Mutating a minibinder against a ubiquitin-like domain-containing protein

The target is a ubiquitin-like domain-containing protein from Bacteroidota.

Target sequence: MADYNETSVINVIIRLMPGGDELDVELPLYSTGKEIIEELLNSDLVPRNDPQGNPYTYKLVSKDSGMEIVPEKSLHSLGVKAGNTLLMMPELVAGA

Starting binder sequence: SVYMRIRPKKGNVSLRQERFPDGYRVRISDGENEVDEFERGREEVYRNPRVRRLMRKLQRLLFR

Co-folded model of the target and the binder:
Amino acid sequence: MADYNETSVINVIIRLMPGGDELDVELPLYSTGKEIIEELLNSDLVPRNDPQGNPYTYKLVSKDSGMEIVPEKSLHSLGVKAGNTLLMMPELVAGA
Amino acid sequence: SVYMRIRPKKGNVSLRQERFPDGYRVRISDGENEVDEFERGREEVYRNPRVRRLMRKLQRLLFR
Repeated sequence: MADYNETSVINVIIRLMPGGDELDVELPLYSTGKEIIEELLNSDLVPRNDPQGNPYTYKLVSKDSGMEIVPEKSLHSLGVKAGNTLLMMPELVAGA
Repeated sequence: SVYMRIRPKKGNVSLRQERFPDGYRVRISDGENEVDEFERGREEVYRNPRVRRLMRKLQRLLFR
């Protein structure tokens, strides 16, 4: 198998919701939704918790396709292209 | 290893973060100042005052 270093970086736009600020982000093409969210949280650019101390749940949604970048699939497998915009959306934890 | 390079559309700040088996590296530049730190963990890196200073500048670009 020759899948040794063909992983490329891809530049996407991540739009932080609801404020709408945009980030130009370079990351590995085979990054999964989970990895992307975790690294954004690790960068301290988005809050981890609401004011009550409950963790936010975040998801990524492609603006271009309307499809969720599910935690277990890569940008490559979901067909994300360079220049696509991914919406970084906080969710309230309902039913707590 | 997992890495990410982040540039807000506004301003002239870039952040690159990367995890290694033995540590975590953060590089931040605003065109005039730059910081490149490597520590055993993410918390140690982000506790560094020079890192925190430039991170606050990046955060201000996002939360104006």

Every structure and outcome here reflects a computed prediction of the interface, not a laboratory measurement.

1. Carrying Tyr3Leu, the binder is predicted to bind worse than the starting design, which serves as the reference until a design improves on it. The binder's Tyr3 lies in a loop and rests against Pro28 of the target, whereas leucine only grazes the target's Leu27, Pro28 and Glu39. Aromatic rings often stack well on proline, and a smaller, branched side chain probably cannot supply the same flat surface. Tyr3 stays.

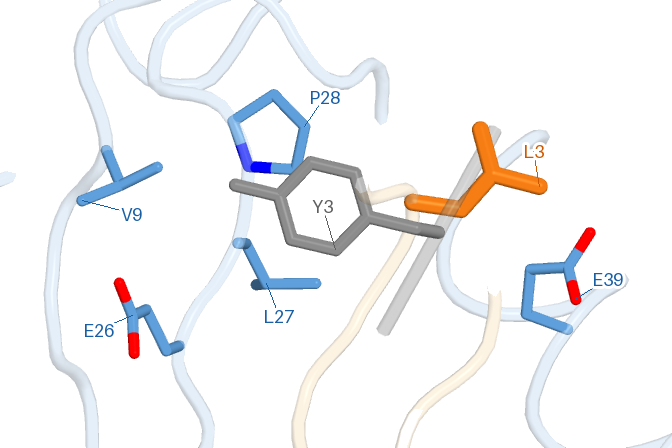
Tyr3Leu is shown with the old side chain in gray, the new one in orange and target residues, including Leu27, Pro28 and Glu39, in blue. Each close-up shows one of several predicted models, with close polar atoms joined by dashes; the text counts only contacts that most of the models share.

2. The Gln17Ile variant looks, in the prediction, like a better binder than the reference. In the binder's second strand, glutamine hydrogen-bonds to the backbone and side chain of target Glu39. Isoleucine gives up those bonds and only brushes target Glu39 and Ser43, while binder Lys9 gains packing and a salt bridge with target Asp24. The local contacts do not explain the improvement, though isoleucine's preference for strands may help. This design becomes the reference.

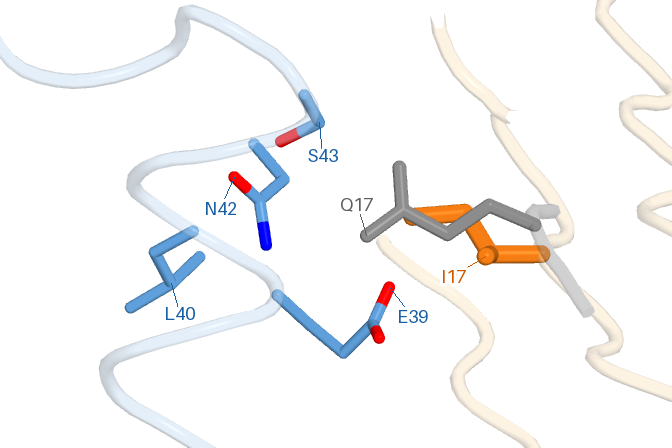
Gln17Ile is shown beside target Glu39, Leu40, Asn42 and Ser43.

3. What Val2Glu/Tyr46Phe does is boost predicted binding. At loop position 2, valine leans on target Glu39, but glutamate finds no lasting partner. In the first helix, phenylalanine sits against target Ser43 as tyrosine does. Elsewhere, binder Tyr3 reaches target Val9 and binder Arg42 hydrogen-bonds to target Ser43, while binder Tyr24 loses its bond to target Glu39. Neither mutation can be credited alone, and both pass into the new reference.

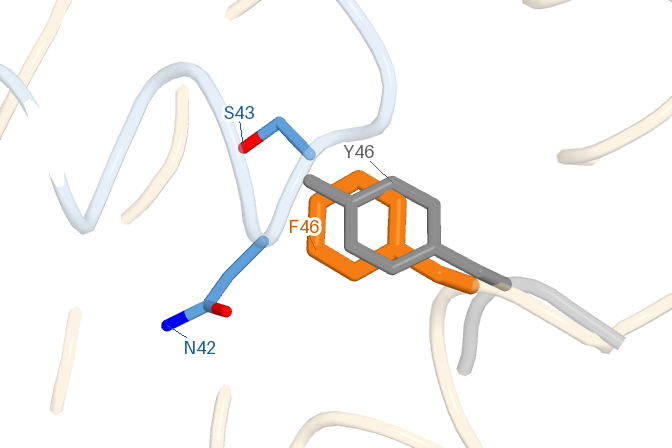
Tyr46Phe is shown with target Asn42 and Ser43.

4. If Pro8Lys is engineered into this binder, the target is expected to find it a tighter partner. Proline, in the first strand, touches only target Leu23. Lysine lies along target Asp21, Glu22 and Leu23, forming a salt bridge with the first and a hydrogen bond to the backbone of the second. Binder Arg7 also gains a salt bridge with target Asp24, although binder Met4 loses some packing. Lysine plausibly helps by complementing this acidic stretch and by supplying the backbone NH that proline lacks. The mutation joins the reference.

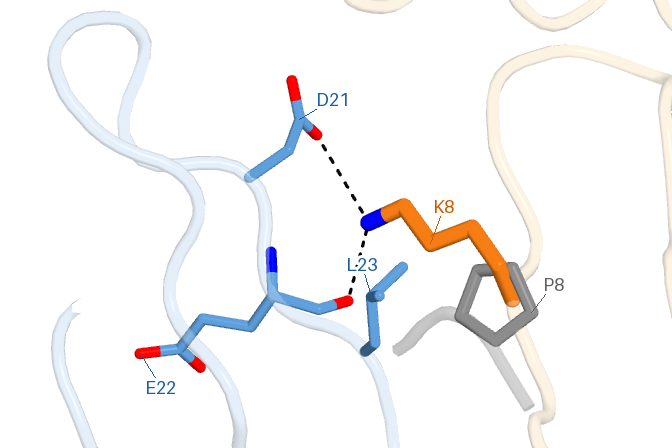
Pro8Lys is shown alongside target Asp21, Glu22 and Leu23.

5. Carrying Arg7Lys, the binder is predicted to bind much like the reference. Either residue at this first-strand position packs against target Asp24, pairs with its backbone and forms a salt bridge to it. A long, positive side chain therefore seems sufficient, with no special need for arginine. The reference keeps Arg7.

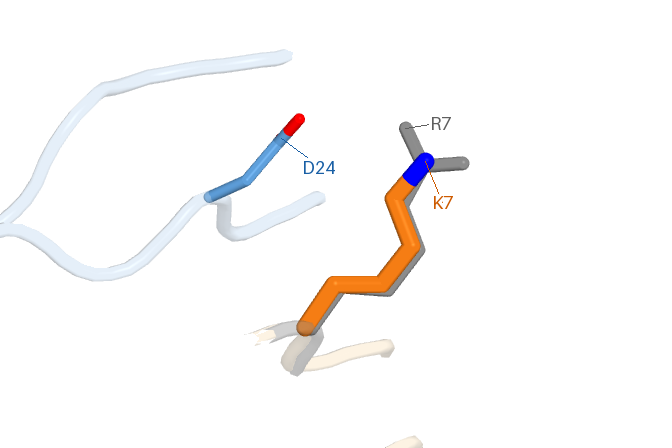
Arg7Lys is shown with target Asp24.

6. The Phe63Arg variant looks like neither a better nor a worse binder when modelled. Phenylalanine, in the binder's final loop, covers target Leu45, Val46 and Pro47, whereas arginine holds no stable contact. Among other shifts, binder Arg42 gains a salt bridge with target Asp44. Either the hydrophobic contact contributes little or the new polar contacts offset its loss. The reference is unchanged.

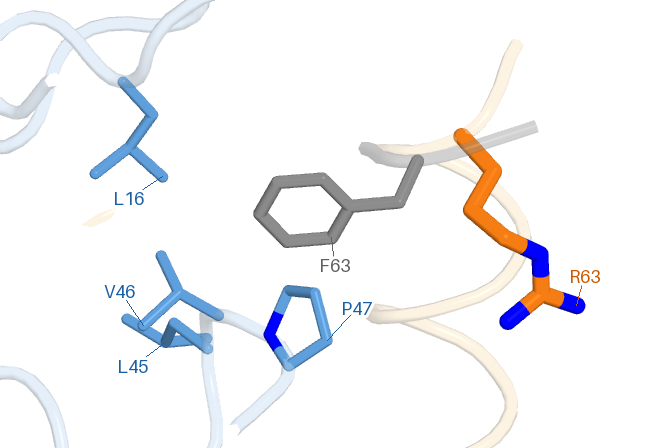
Phe63Arg is shown near target Leu16, Leu45, Val46 and Pro47.

7. What Met55Ser does is reduce predicted binding. Methionine extends from the second helix to target Asp44 and Leu45, and serine makes no persistent contact. Binder Lys8 also loses its salt bridge with target Asp21, despite some new packing elsewhere. Serine is probably too short and polar to cover the target's leucine, and Met55 is retained.

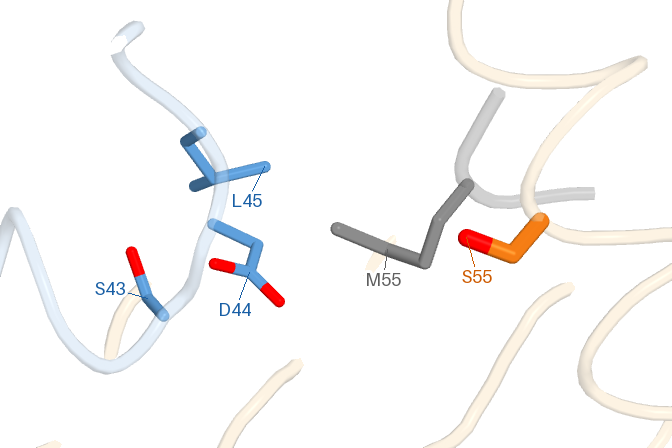
Met55Ser is shown with target Ser43, Asp44 and Leu45.

8. If Lys8Ser/Phe46Val is introduced, the target is expected to find the binder a far looser partner. In the reference, binder Lys8 engages target Asp21 through Leu23, and binder Phe46 rests on target Ser43 and Asp44. The variant cannot be placed reliably on the target, so its contacts are unknown. Shortening both side chains may weaken two separate parts of the interface, but their effects cannot be separated. Neither mutation is kept.

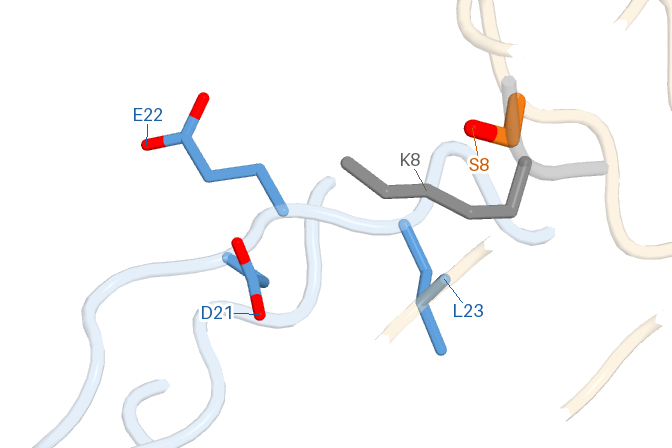
The site of Lys8Ser is shown with target Asp21, Glu22 and Leu23.

9. Carrying Arg5Lys, the binder is computed to bind about as well as the reference. Arginine, in the first strand, pairs with the backbone of target Glu26 and adds packing and a salt bridge. Lysine preserves only the backbone hydrogen bond, which suggests that the side-chain contacts here are dispensable. Arg5 remains.

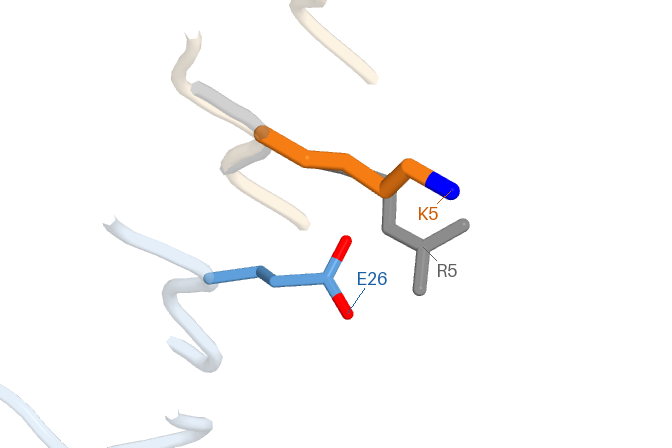
Arg5Lys is shown beside target Glu26.

10. The Glu2Asp variant looks no better and no worse than the reference in the prediction. Both acidic residues merely skim target Pro28 from the binder's opening loop. With the charge conserved and so little contact at stake, a shorter side chain probably goes unnoticed. The reference keeps Glu2.

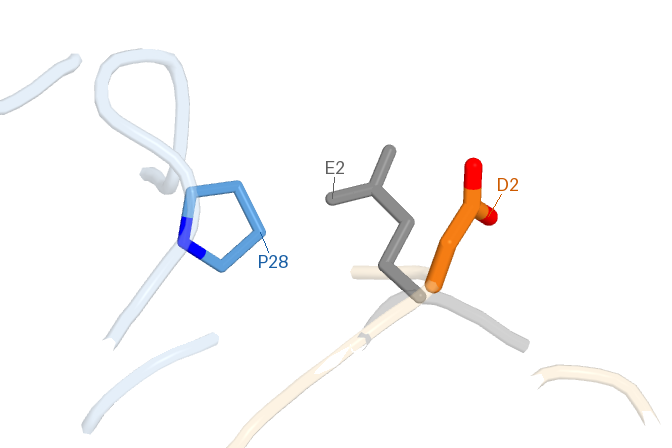
Glu2Asp is shown near target Pro28.

11. What Leu62Met/Phe63Val does is leave predicted binding about as it was. At the end of the second helix, methionine keeps leucine's contact with target Asp21 and adds target Leu45. Valine gives up phenylalanine's patch on target Leu45 through Pro47, instead touching target Gly19 and hydrogen-bonding through its backbone to target Asp21. The binder's tail appears able to trade one set of contacts for another. The pair is not carried forward.

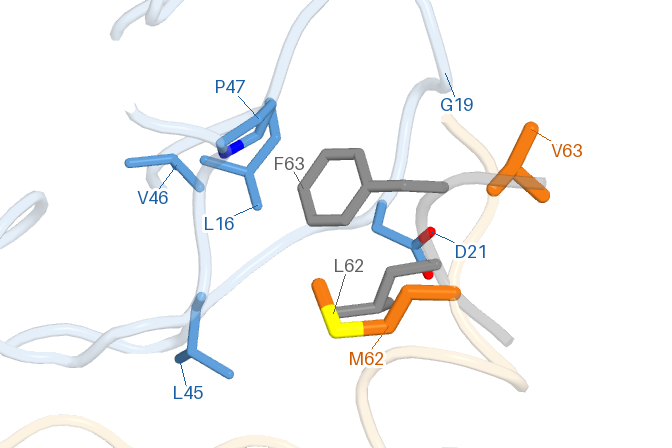
Leu62Met/Phe63Val is shown among target residues including Gly19, Asp21 and Leu45.

12. If Ile6Arg/Phe63Leu is built in, the target is predicted to find the binder a much looser partner. No dependable bound arrangement emerges. In the reference, Ile6 of the binder's first strand nestles against target Leu23 and Val25, while binder Phe63 covers target Leu45 through Pro47. Since position 63 tolerates other substitutions, the likelier cause is a charge forced into the hydrophobic contact at position 6, although no design isolates it. The reference stands.

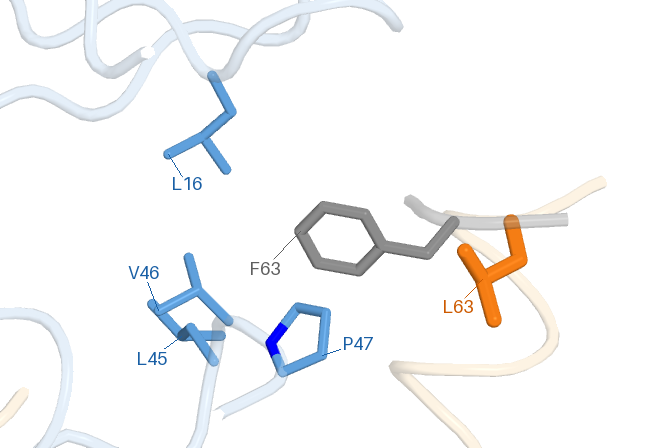
Phe63Leu is shown near target Leu45, Val46 and Pro47, with the variant superimposed on the earlier design's pose.

13. Carrying Lys10Arg/Gln59Asn, the binder is predicted to bind far worse than the reference. In the first strand, arginine keeps lysine's salt bridge with target Asp21 but loses its packing. In the second helix, asparagine still hydrogen-bonds to the backbone of target Asp44. Binder Met4, Phe46 and Met55 lose contact with target Leu27, Ser43 and Leu45, respectively. These conservative mutations may shift how the binder sits, but the contacts do not fully explain so large a drop. Both are discarded.

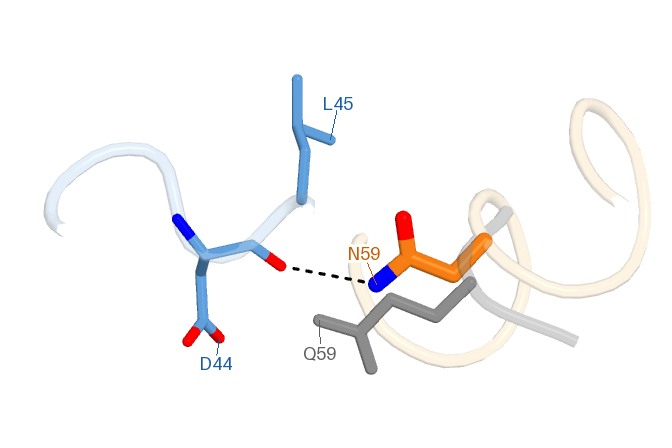
Gln59Asn is shown with target Asp44 and Leu45.

14. The Arg5Gln variant looks about equal to the reference in modelled binding. Glutamine retains the backbone hydrogen bond to target Glu26 without arginine's packing or salt bridge, and binder Met4 picks up target Glu39. Together with Arg5Lys, this suggests that strand pairing matters more here than positive charge. Arg5 again stays.

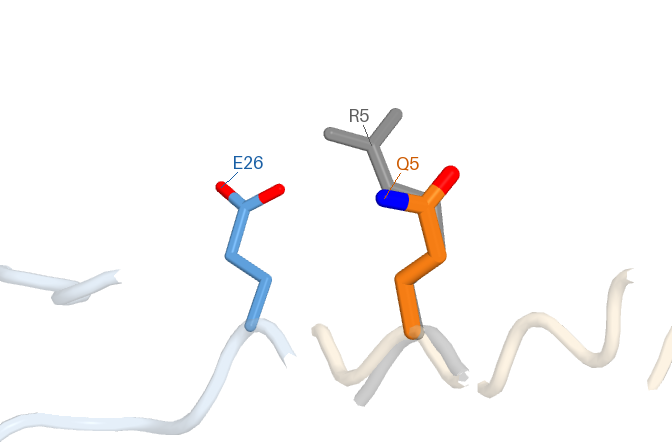
Arg5Gln is shown beside target Glu26.

15. What Tyr24Glu/Leu62Arg does is sharply reduce predicted binding. Tyrosine, in the third strand, lightly touches target Asn42 and Ser43, and glutamate loses even that. Arginine at position 62 exchanges leucine's packing on target Asp21 for glancing contacts, and binder Lys8 loses its hold on target Glu22. Added negative charge near an acidic target could be responsible, as could the loss of hydrophobic side chains that support the binder's fold. Neither mutation is adopted.

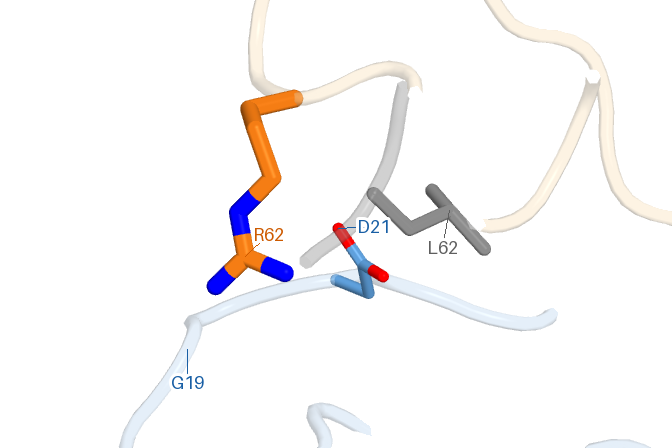
Leu62Arg is shown near target Gly19 and Asp21, with the old binder superimposed on the new pose.

16. If Arg19Val is engineered into the binder, the target is expected to find it a looser partner. Arginine reaches from the second strand to pack against target Glu39 and form a salt bridge, whereas valine scarcely reaches it. The salt bridge between binder Arg7 and target Asp24 also disappears. Length and positive charge both seem useful at position 19, and Arg19 is retained.

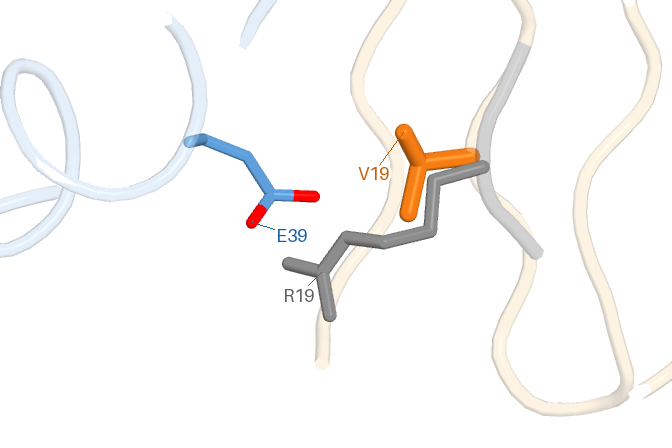
Arg19Val is shown with target Glu39.

17. Carrying Gln59Arg, the binder is predicted to bind like the reference. From the second helix, arginine keeps glutamine's hydrogen bond to the backbone of target Asp44, adds a salt bridge to that residue and packs against it and target Leu45. The extra contacts bring no clear gain, perhaps because ordering and desolvating a flexible, charged side chain has its own cost. The reference is unchanged.

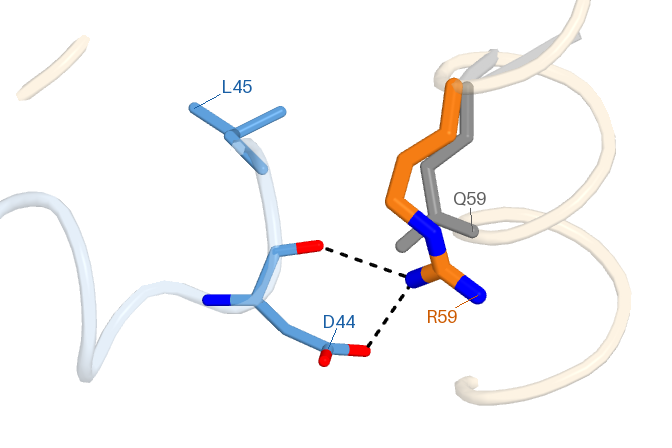
Gln59Arg is shown with target Asp44 and Leu45.

The best design overall is design 4, which carries Val2Glu/Pro8Lys/Gln17Ile/Tyr46Phe. It is predicted to bind far better than the start, with a confidently modelled interface.

Final binder sequence: SEYMRIRKKKGNVSLRIERFPDGYRVRISDGENEVDEFERGREEVFRNPRVRRLMRKLQRLLFR

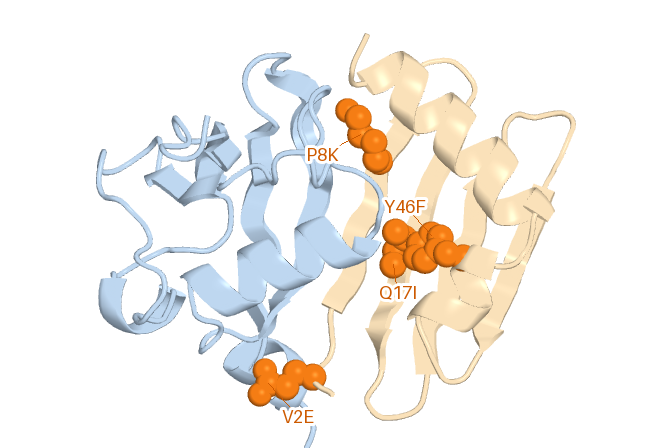
The final complex is shown with the target in pale blue, the binder in pale orange and the side chains that differ from the start as orange spheres.

The predictions favor a binder whose first strand pairs with the target's acidic stretch from Asp21 to Glu26. Along that binder strand, they favor lysine at 8 and, less certainly, at 10, both facing target Asp21. Position 7 accepts either arginine or lysine, and position 6 probably needs a hydrophobic residue against target Leu23 and Val25. In the second strand, isoleucine is preferred at 17 and arginine at 19, opposite target Glu39.

Around target Ser43 through Leu45, the favored design packs sizeable nonpolar side chains, notably binder Met55, together with Leu15, Phe46 and Leu58, while glutamine or arginine at 59 bonds to the target's backbone. Tyrosine is preferred to leucine at binder position 3, and positions 2, 5 and 63 allow some variety. The predictions argue against short side chains at 19 and 55. On the weaker evidence of paired mutations, they also argue against small residues at 8 and 46, charges at 6, 24 and 62, and combining arginine at 10 with asparagine at 59.